Q: The target is a SpoIIAA-like protein from Thermomonas: MRAWNEQGDRYRLLFEFQPPLLSVRLQGQVGPEENLAVTTEYWRKIARAVTEAGAAQLLVLDEMPGEVMTDAELERFFDSLAGLGLENVQIAYVEARVDQIPRIEYAQVLAQERGYRVRTFGTEAEAMLWLRYGQV

The starting minibinder is: SPDEDENRELIMRFLLALLQNSRGYSYGNPDAAESREQILALYDSLVDAEDDGQFPLPPEDRALFAEVVDSYERKREGFDADFARRAAARRRRQ

Predicted complex (target, then binder):
Amino acid sequence: MRAWNEQGDRYRLLFEFQPPLLSVRLQGQVGPEENLAVTTEYWRKIARAVTEAGAAQLLVLDEMPGEVMTDAELERFFDSLAGLGLENVQIAYVEARVDQIPRIEYAQVLAQERGYRVRTFGTEAEAMLWLRYGQV
Amino acid sequence: SPDEDENRELIMRFLLALLQNSRGYSYGNPDAAESREQILALYDSLVDAEDDGQFPLPPEDRALFAEVVDSYERKREGFDADFARRAAARRRRQ
Repeated sequence: MRAWNEQGDRYRLLFEFQPPLLSVRLQGQVGPEENLAVTTEYWRKIARAVTEAGAAQLLVLDEMPGEVMTDAELERFFDSLAGLGLENVQIAYVEARVDQIPRIEYAQVLAQERGYRVRTFGTEAEAMLWLRYGQV
Repeated sequence: SPDEDENRELIMRFLLALLQNSRGYSYGNPDAAESREQILALYDSLVDAEDDGQFPLPPEDRALFAEVVDSYERKREGFDADFARRAAARRRRQ
């Protein structure tokens, strides 16, 4: 069982690893003009943490509201993550704020088209049950 | 063990209900209300199994189930109130 954090300019990532599950809590606030760059930066850190830990499951607790990315921005985002290991991991993404869910679920659809095993939940409890008992 | 098999079956049925309901969080999907009813019925079945002395869900999973049920009840109450408010507004205009 390990816990650590990584810091960005306006965000932080709170990691907890209890094999085979890596959990990350996303905290902070990112302006619209830097959204793609910052989001890409911390997701690359998450991918590195998954690979270094050897995680089979990832729980993402999103407490950082974001802006809607354009289709072109999302393509660039997913291109930047390709081959970093997230394609081999069961991913549960938690977004409790109702106004943020459409943004996350649109990205989820695009990720699923690229072969990611990802689902979005409104509570951590639902995500945890899916990670423990869901068939993937 | 037969008790472990029954508990696993109840857990799997709960997970199916969660998967069916996941789409309801996104868009206020009417099918979400039906899925909430399935989740509540499954939760009642788990409580009944525990009362009958069958293998109970691990305590941490029981707590997760209770949190999910509580969340869905709060969402249903908010939805019902909003629907009633809109219906009353329509009647006043007619």

A: All structures and binding effects discussed here are computed, not measured.

Q: The first step swaps binder residues with L18Q and L64V. Leu18 grazes target Glu126, and Leu64, in helix 3, rests on target Ala125, Met128 and Leu129. Is this an improvement?

A: No, a large predicted regression, so the starting design stays. No reliable pose emerges. Shortening a leucine on that hydrophobic patch may hurt, but the two swaps cannot be separated.

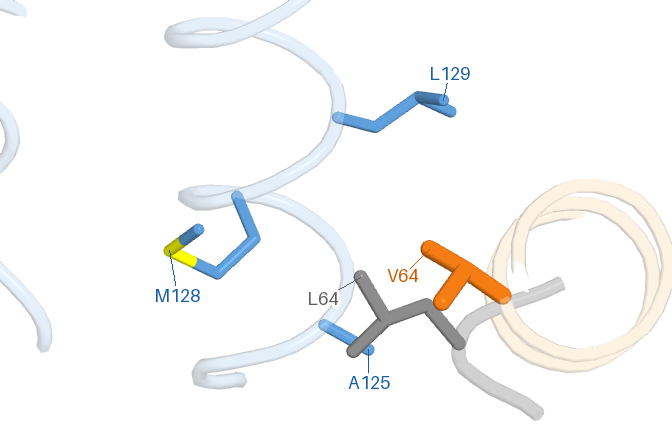
L64V beside target Ala125, Met128 and Leu129, with the old side chain gray, the new one orange and target residues blue. Each close-up shows one of several predicted models, with close polar atoms joined by dashes; the text follows the consensus of the predictions, so the two can differ.

Q: Next is S22R in helix 1, where serine makes no lasting target contact. Would you expect it to destabilise the complex?

A: No, the complex is likely stabilised, and this becomes the best design so far. The longer arginine reaches target Phe121 and Gly122. The pose also shifts, bringing binder Met12 against target Trp130 and binder Leu15 against target Glu126, so the gain may be spread along the helix.

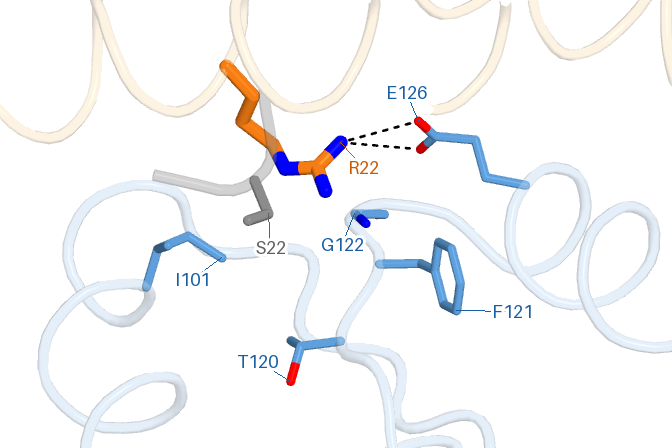
S22R near target Phe121 and Gly122, with the old binder laid onto the new pose.

Q: Binder Ile11 lies against target Tyr133, and binder Phe79 brushes target Val98. Are I11V and F79M together harmful or helpful?

A: Very helpful, the prediction says, and both carry forward. Each new residue keeps much the same contact. Binder Phe55 joins in on Tyr133, while binder Glu60 loses a salt bridge to target Arg132. Slimmer side chains may allow closer seating, but neither swap can take sole credit.

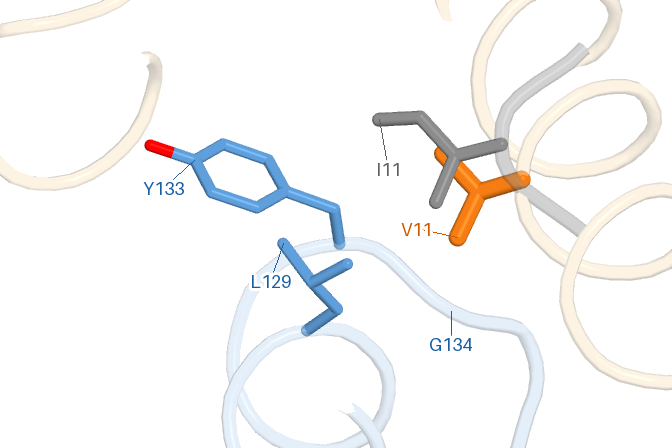
I11V beside target Leu129, Tyr133 and Gly134.

Q: Binder Leu18 now sits against target Glu126. Would L18I bind less well than the best design so far?

A: Yes, far less well in the prediction, so it is dropped. Isoleucine only skims Glu126, and binder Phe55 and Leu57 leave target Tyr133. Branching nearer the backbone may alter how helix 1 seats.

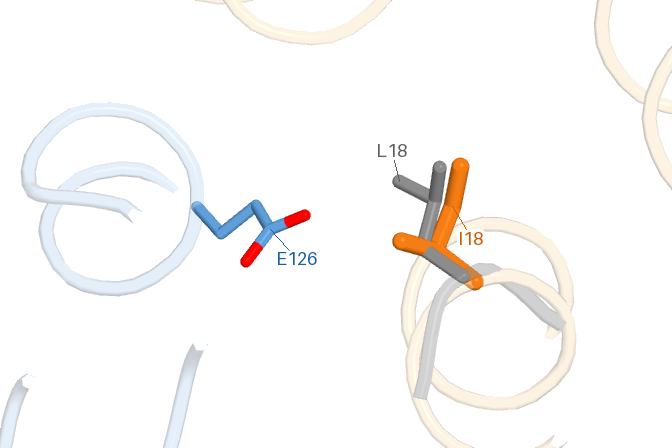
L18I beside target Glu126.

Q: Does L18I strengthen binding when paired with E67Q, in helix 3, where glutamate rests on target Ala125?

A: Yes, predicted binding strengthens, and both swaps join the best design so far. Ile18 and Gln67 touch the target only lightly. Binder Arg22 trades a hydrogen bond to the backbone of target Glu95 for a salt bridge with target Glu126. Since L18I alone fares badly, E67Q makes the difference here, perhaps by removing negative charge near Glu126.

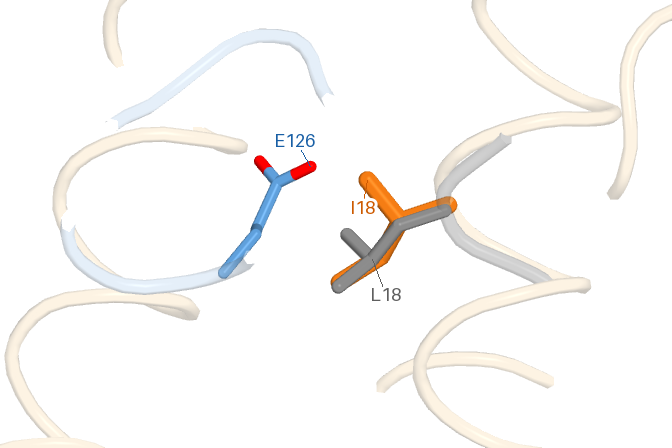
L18I beside target Glu126.

Q: Binder Leu16 grazes target Arg119, and binder Asn29, in a loop, has no stable contact. What do L16D and N29D do to affinity?

A: They reduce predicted affinity and are not kept. Asp16 forms a salt bridge with Arg119, and Asp29 stays unengaged. But binder Met12 loses Arg119, and both it and binder Arg8 lose target Gln135. The new charge pair may not repay the lost packing.

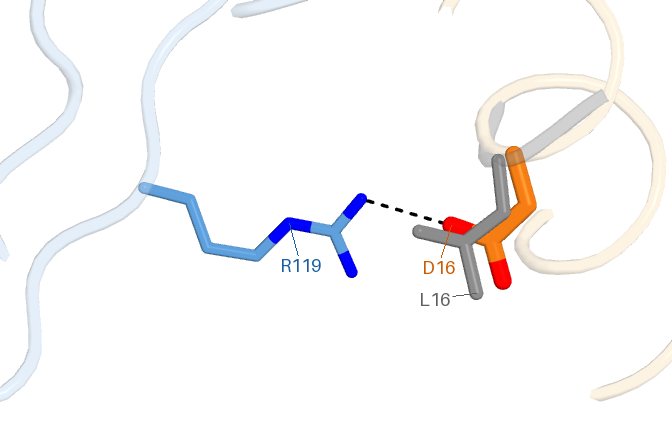
L16D beside target Arg119.

Q: Binder Phe65, in helix 3, presses on target Leu129. Is F65L an improvement?

A: No, a predicted regression, so phenylalanine stays. Leucine hardly reaches Leu129, suggesting that the larger ring covers this hydrophobic spot better.

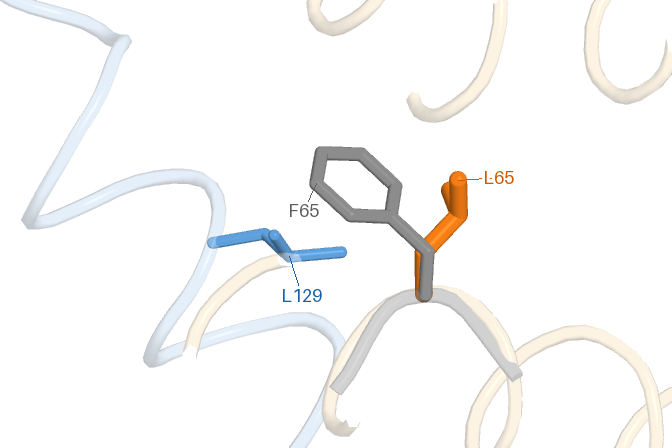
F65L beside target Leu129.

Q: Binder Ser71 just brushes target Thr123. Would you expect S71G to destabilise the complex?

A: Yes, it is likely much less stable, and the swap is dropped. Glycine makes no lasting contact, and binder Tyr27 loses its hydrogen bond to target Glu105. Glycine's flexibility may weaken helix 3, which could matter more than the faint contact.

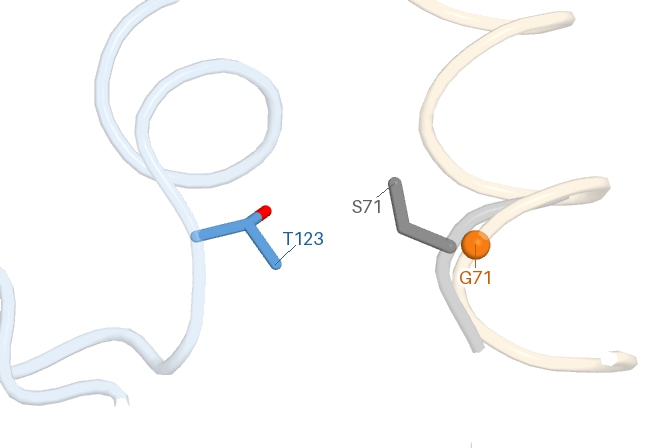
S71G beside target Thr123.

Q: Binder Glu9 skims target Gln135, and the binder's loop residue Leu57 rests on target Tyr133. Are E9D and L57F harmful or helpful?

A: Harmful, by the prediction, and neither stays. Phe57 still meets Tyr133, while the shorter Asp9 loses touch, as do binder Arg8 and Met12 with Gln135. Aspartate suits helices less well than glutamate, though either swap could be responsible.

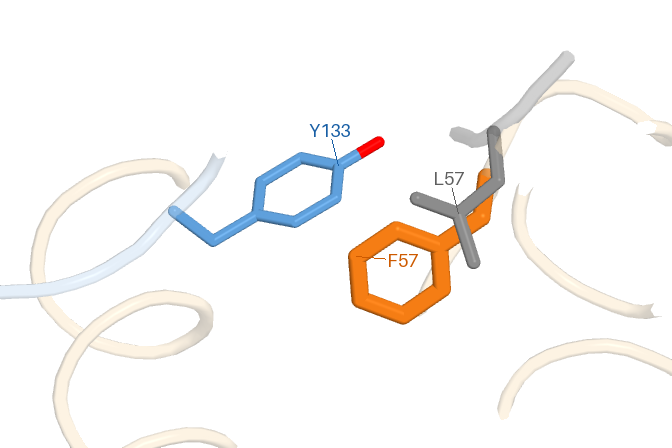
L57F beside target Tyr133.

Q: Binder Arg8 lies on target Gln135, and binder Met12 nestles among target Arg119, Trp130, Gly134 and Gln135. Would R8A with M12R bind less well?

A: Yes, weaker binding is predicted, so both are discarded. The pose shifts, Ala8 is disengaged, and Arg12 only grazes target Val136. A positive charge probably fits methionine's niche beside Arg119 poorly, though R8A may contribute.

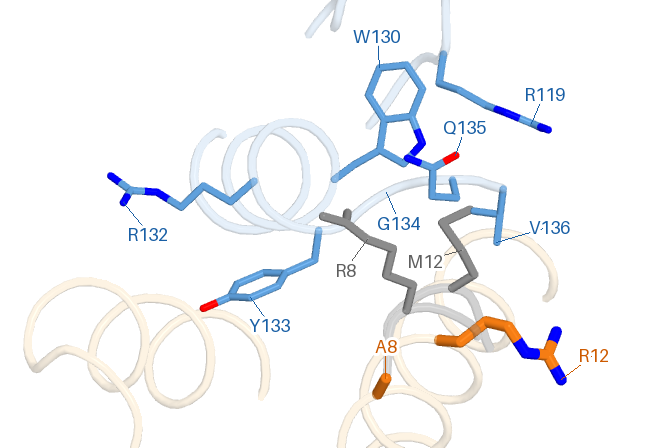
M12R and R8A near target Arg119, Trp130 and Gln135.

Q: Binder Val11 sits on target Tyr133. Does V11M strengthen binding?

A: No, predicted binding gets much weaker, and valine stays. Methionine touches target Leu129 as well as Tyr133, but binder Arg8 and Met12 lose target Gln135, and binder Leu15 loses target Phe121. The longer side chain may wedge helix 1 out of place.

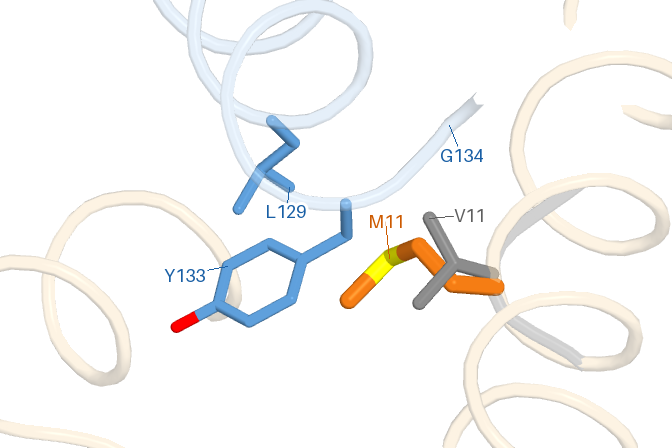
V11M beside target Leu129, Tyr133 and Gly134.

Q: Binder Glu6, early in helix 1, has no regular target contact. What does E6L do to affinity?

A: It sharply reduces predicted affinity and is dropped. Leucine makes no lasting contact either. Binder Arg8 and Leu15 again lose target Gln135 and Phe121, but the contacts do not explain so large an effect from this position.

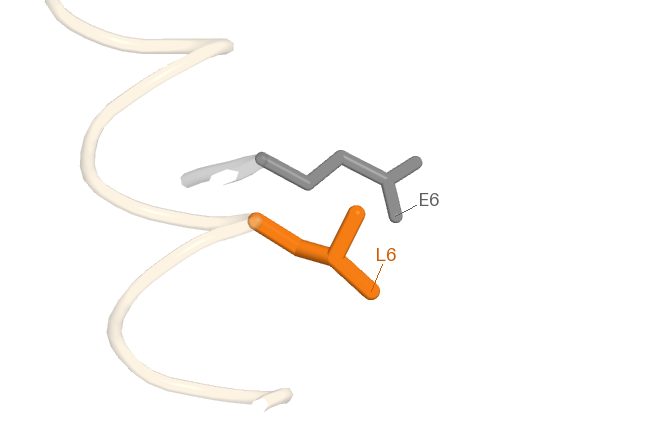
E6L, with no target residue close enough to draw.

Q: Binder Glu9 brushes target Gln135, and binder Arg23 packs against target Glu105 and forms a salt bridge with it. Are E9K and R23A an improvement?

A: No, a large predicted regression, and neither is kept. Both new residues are out of contact. Binder Arg22 takes up a salt bridge with Glu105, evidently without rescuing the design. Losing Arg23 is a plausible cause, but the charge reversal at position 9 may also count.

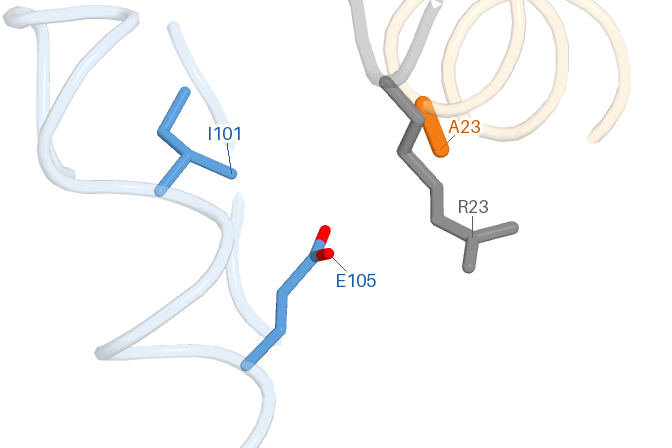
R23A near target Ile101 and Glu105.

Q: The binder's loop residue Phe55 rests on target Tyr133. Binder Lys75 hydrogen-bonds to the backbone of target Ala96 and Gly122 and lies against target Thr123. Would you expect F55E with K75R to destabilise the complex?

A: Yes, strong destabilisation is expected, so both are dropped. Glu55 leaves Tyr133, and Arg75 keeps only the Gly122 bond. Lost aromatic packing and a poorer fit for arginine's broad tip could both contribute.

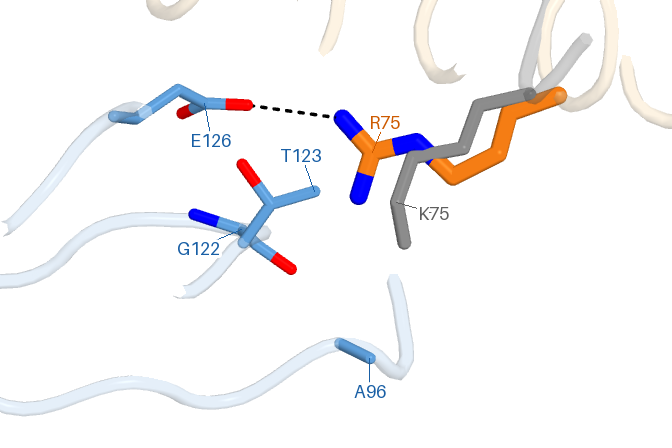
K75R near target Ala96, Gly122 and Thr123.

Q: Binder Leu15 is tucked against target Phe121, Glu126, Leu129 and Trp130, while binder Leu16 grazes target Arg119. Are L15Y and L16A harmful or helpful?

A: Very harmful, according to the prediction, and both are discarded. There is no dependable pose to inspect. Tyrosine may be too bulky and polar for leucine's largely hydrophobic site, although L16A cannot be ruled out.

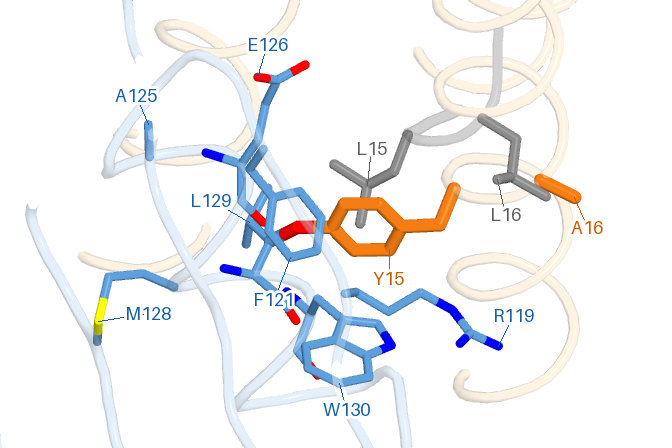
L15Y and L16A near target Arg119, Phe121, Leu129 and Trp130.

Q: Binder Arg8 contacts target Gln135, and binder Phe65 covers target Leu129. Would R8A with F65Y bind less well?

A: Yes, far less well as modelled, so neither stays. The pose shifts, Ala8 merely brushes target Tyr133, Tyr65 hardly meets Leu129, and binder Val11 loses Tyr133. The added hydroxyl may be unwelcome on this hydrophobic surface, but R8A shares the suspicion.

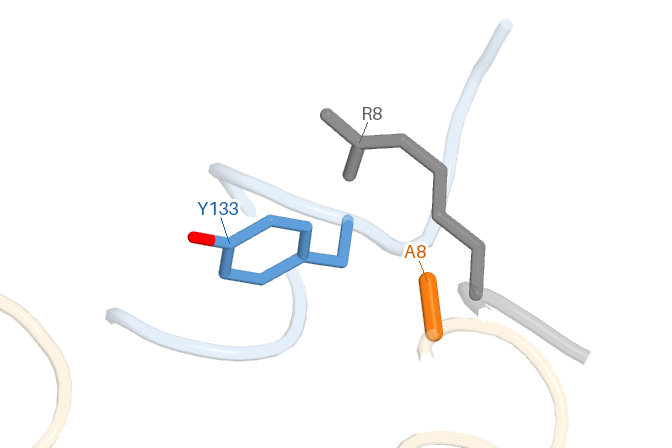
R8A near target Tyr133, with the old binder laid onto the new pose.

Q: Binder Ser26 touches target Val98 and Ile101 and hydrogen-bonds to the Val98 backbone. Does S26A strengthen binding?

A: No, predicted binding gets weaker, and serine stays. Alanine keeps only the Ile101 contact. The missing hydroxyl probably helps anchor this end of helix 1.

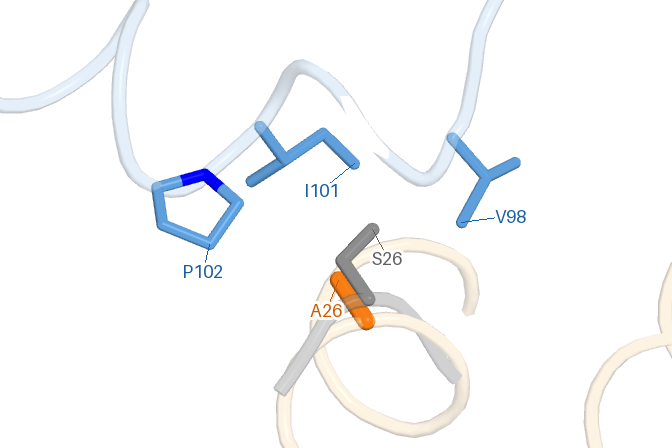
S26A beside target Val98, Ile101 and Pro102.

Q: Binder Ile18 skims target Glu126. Binder Tyr27 lies on target Pro102 and hydrogen-bonds to target Glu105. What do I18V and Y27T do to affinity?

A: They greatly reduce predicted affinity and are dropped. Val18 still skims Glu126, but Thr27 reaches neither of tyrosine's partners, and binder Ser26 loses its bond to target Val98. That points toward Y27T without isolating it.

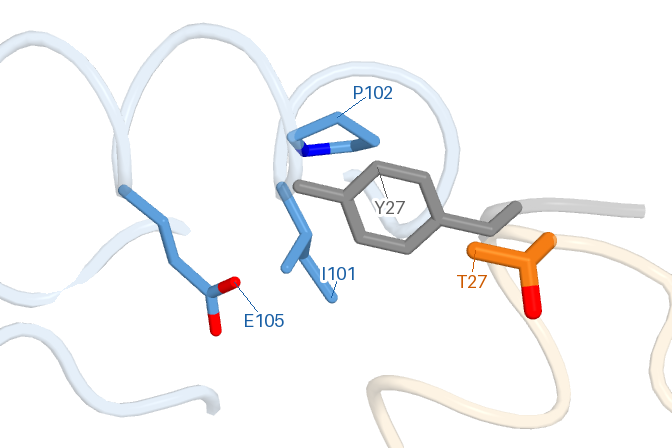
Y27T near target Ile101, Pro102 and Glu105.

Q: Which design is best overall?

A: The one from step five, carrying I11V, L18I, S22R, E67Q and F79M. It is predicted to bind far better than the start, with a confidently modelled interface: SPDEDENRELVMRFLLAILQNRRGYSYGNPDAAESREQILALYDSLVDAEDDGQFPLPPEDRALFAQVVDSYERKREGMDADFARRAAARRRRQ

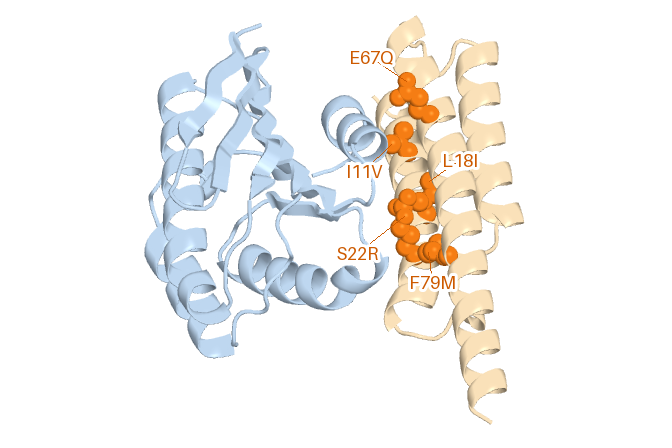
The final complex, with the target pale blue, the binder pale orange and side chains that differ from the start as orange spheres.

Q: What does this target want from a binder?

A: The predictions favor hydrophobic cover for the target's Phe121, Leu129, Trp130 and Tyr133. The binder supplies it with a compact Val11, a flexible Met12 and Leu15 in helix 1, Phe55 and Leu57 in the loop, and Leu64, Phe65 and Val68 in helix 3.

Around that core, they favor well-placed polar partners. Binder Arg22 and Arg23 pair with target Glu126 and Glu105, and binder Asp61 with target Arg132. The hydroxyls of binder Ser26 and Tyr27 meet the target's Val98 backbone and Glu105, while binder Lys75 bonds to the backbone of target Ala96 and Gly122. Alongside binder Ile18, neutral Gln67 is preferred to glutamate. Several of these preferences rest only on paired swaps or modelled contacts.

The predictions argue against a long side chain at binder position 11, a smaller one at 65, glycine at 71 and leucine at 6, and more tentatively against charge at 12 or tyrosine at 15. An extra contact or salt bridge is no reason to keep a swap that unsettles the surrounding packing.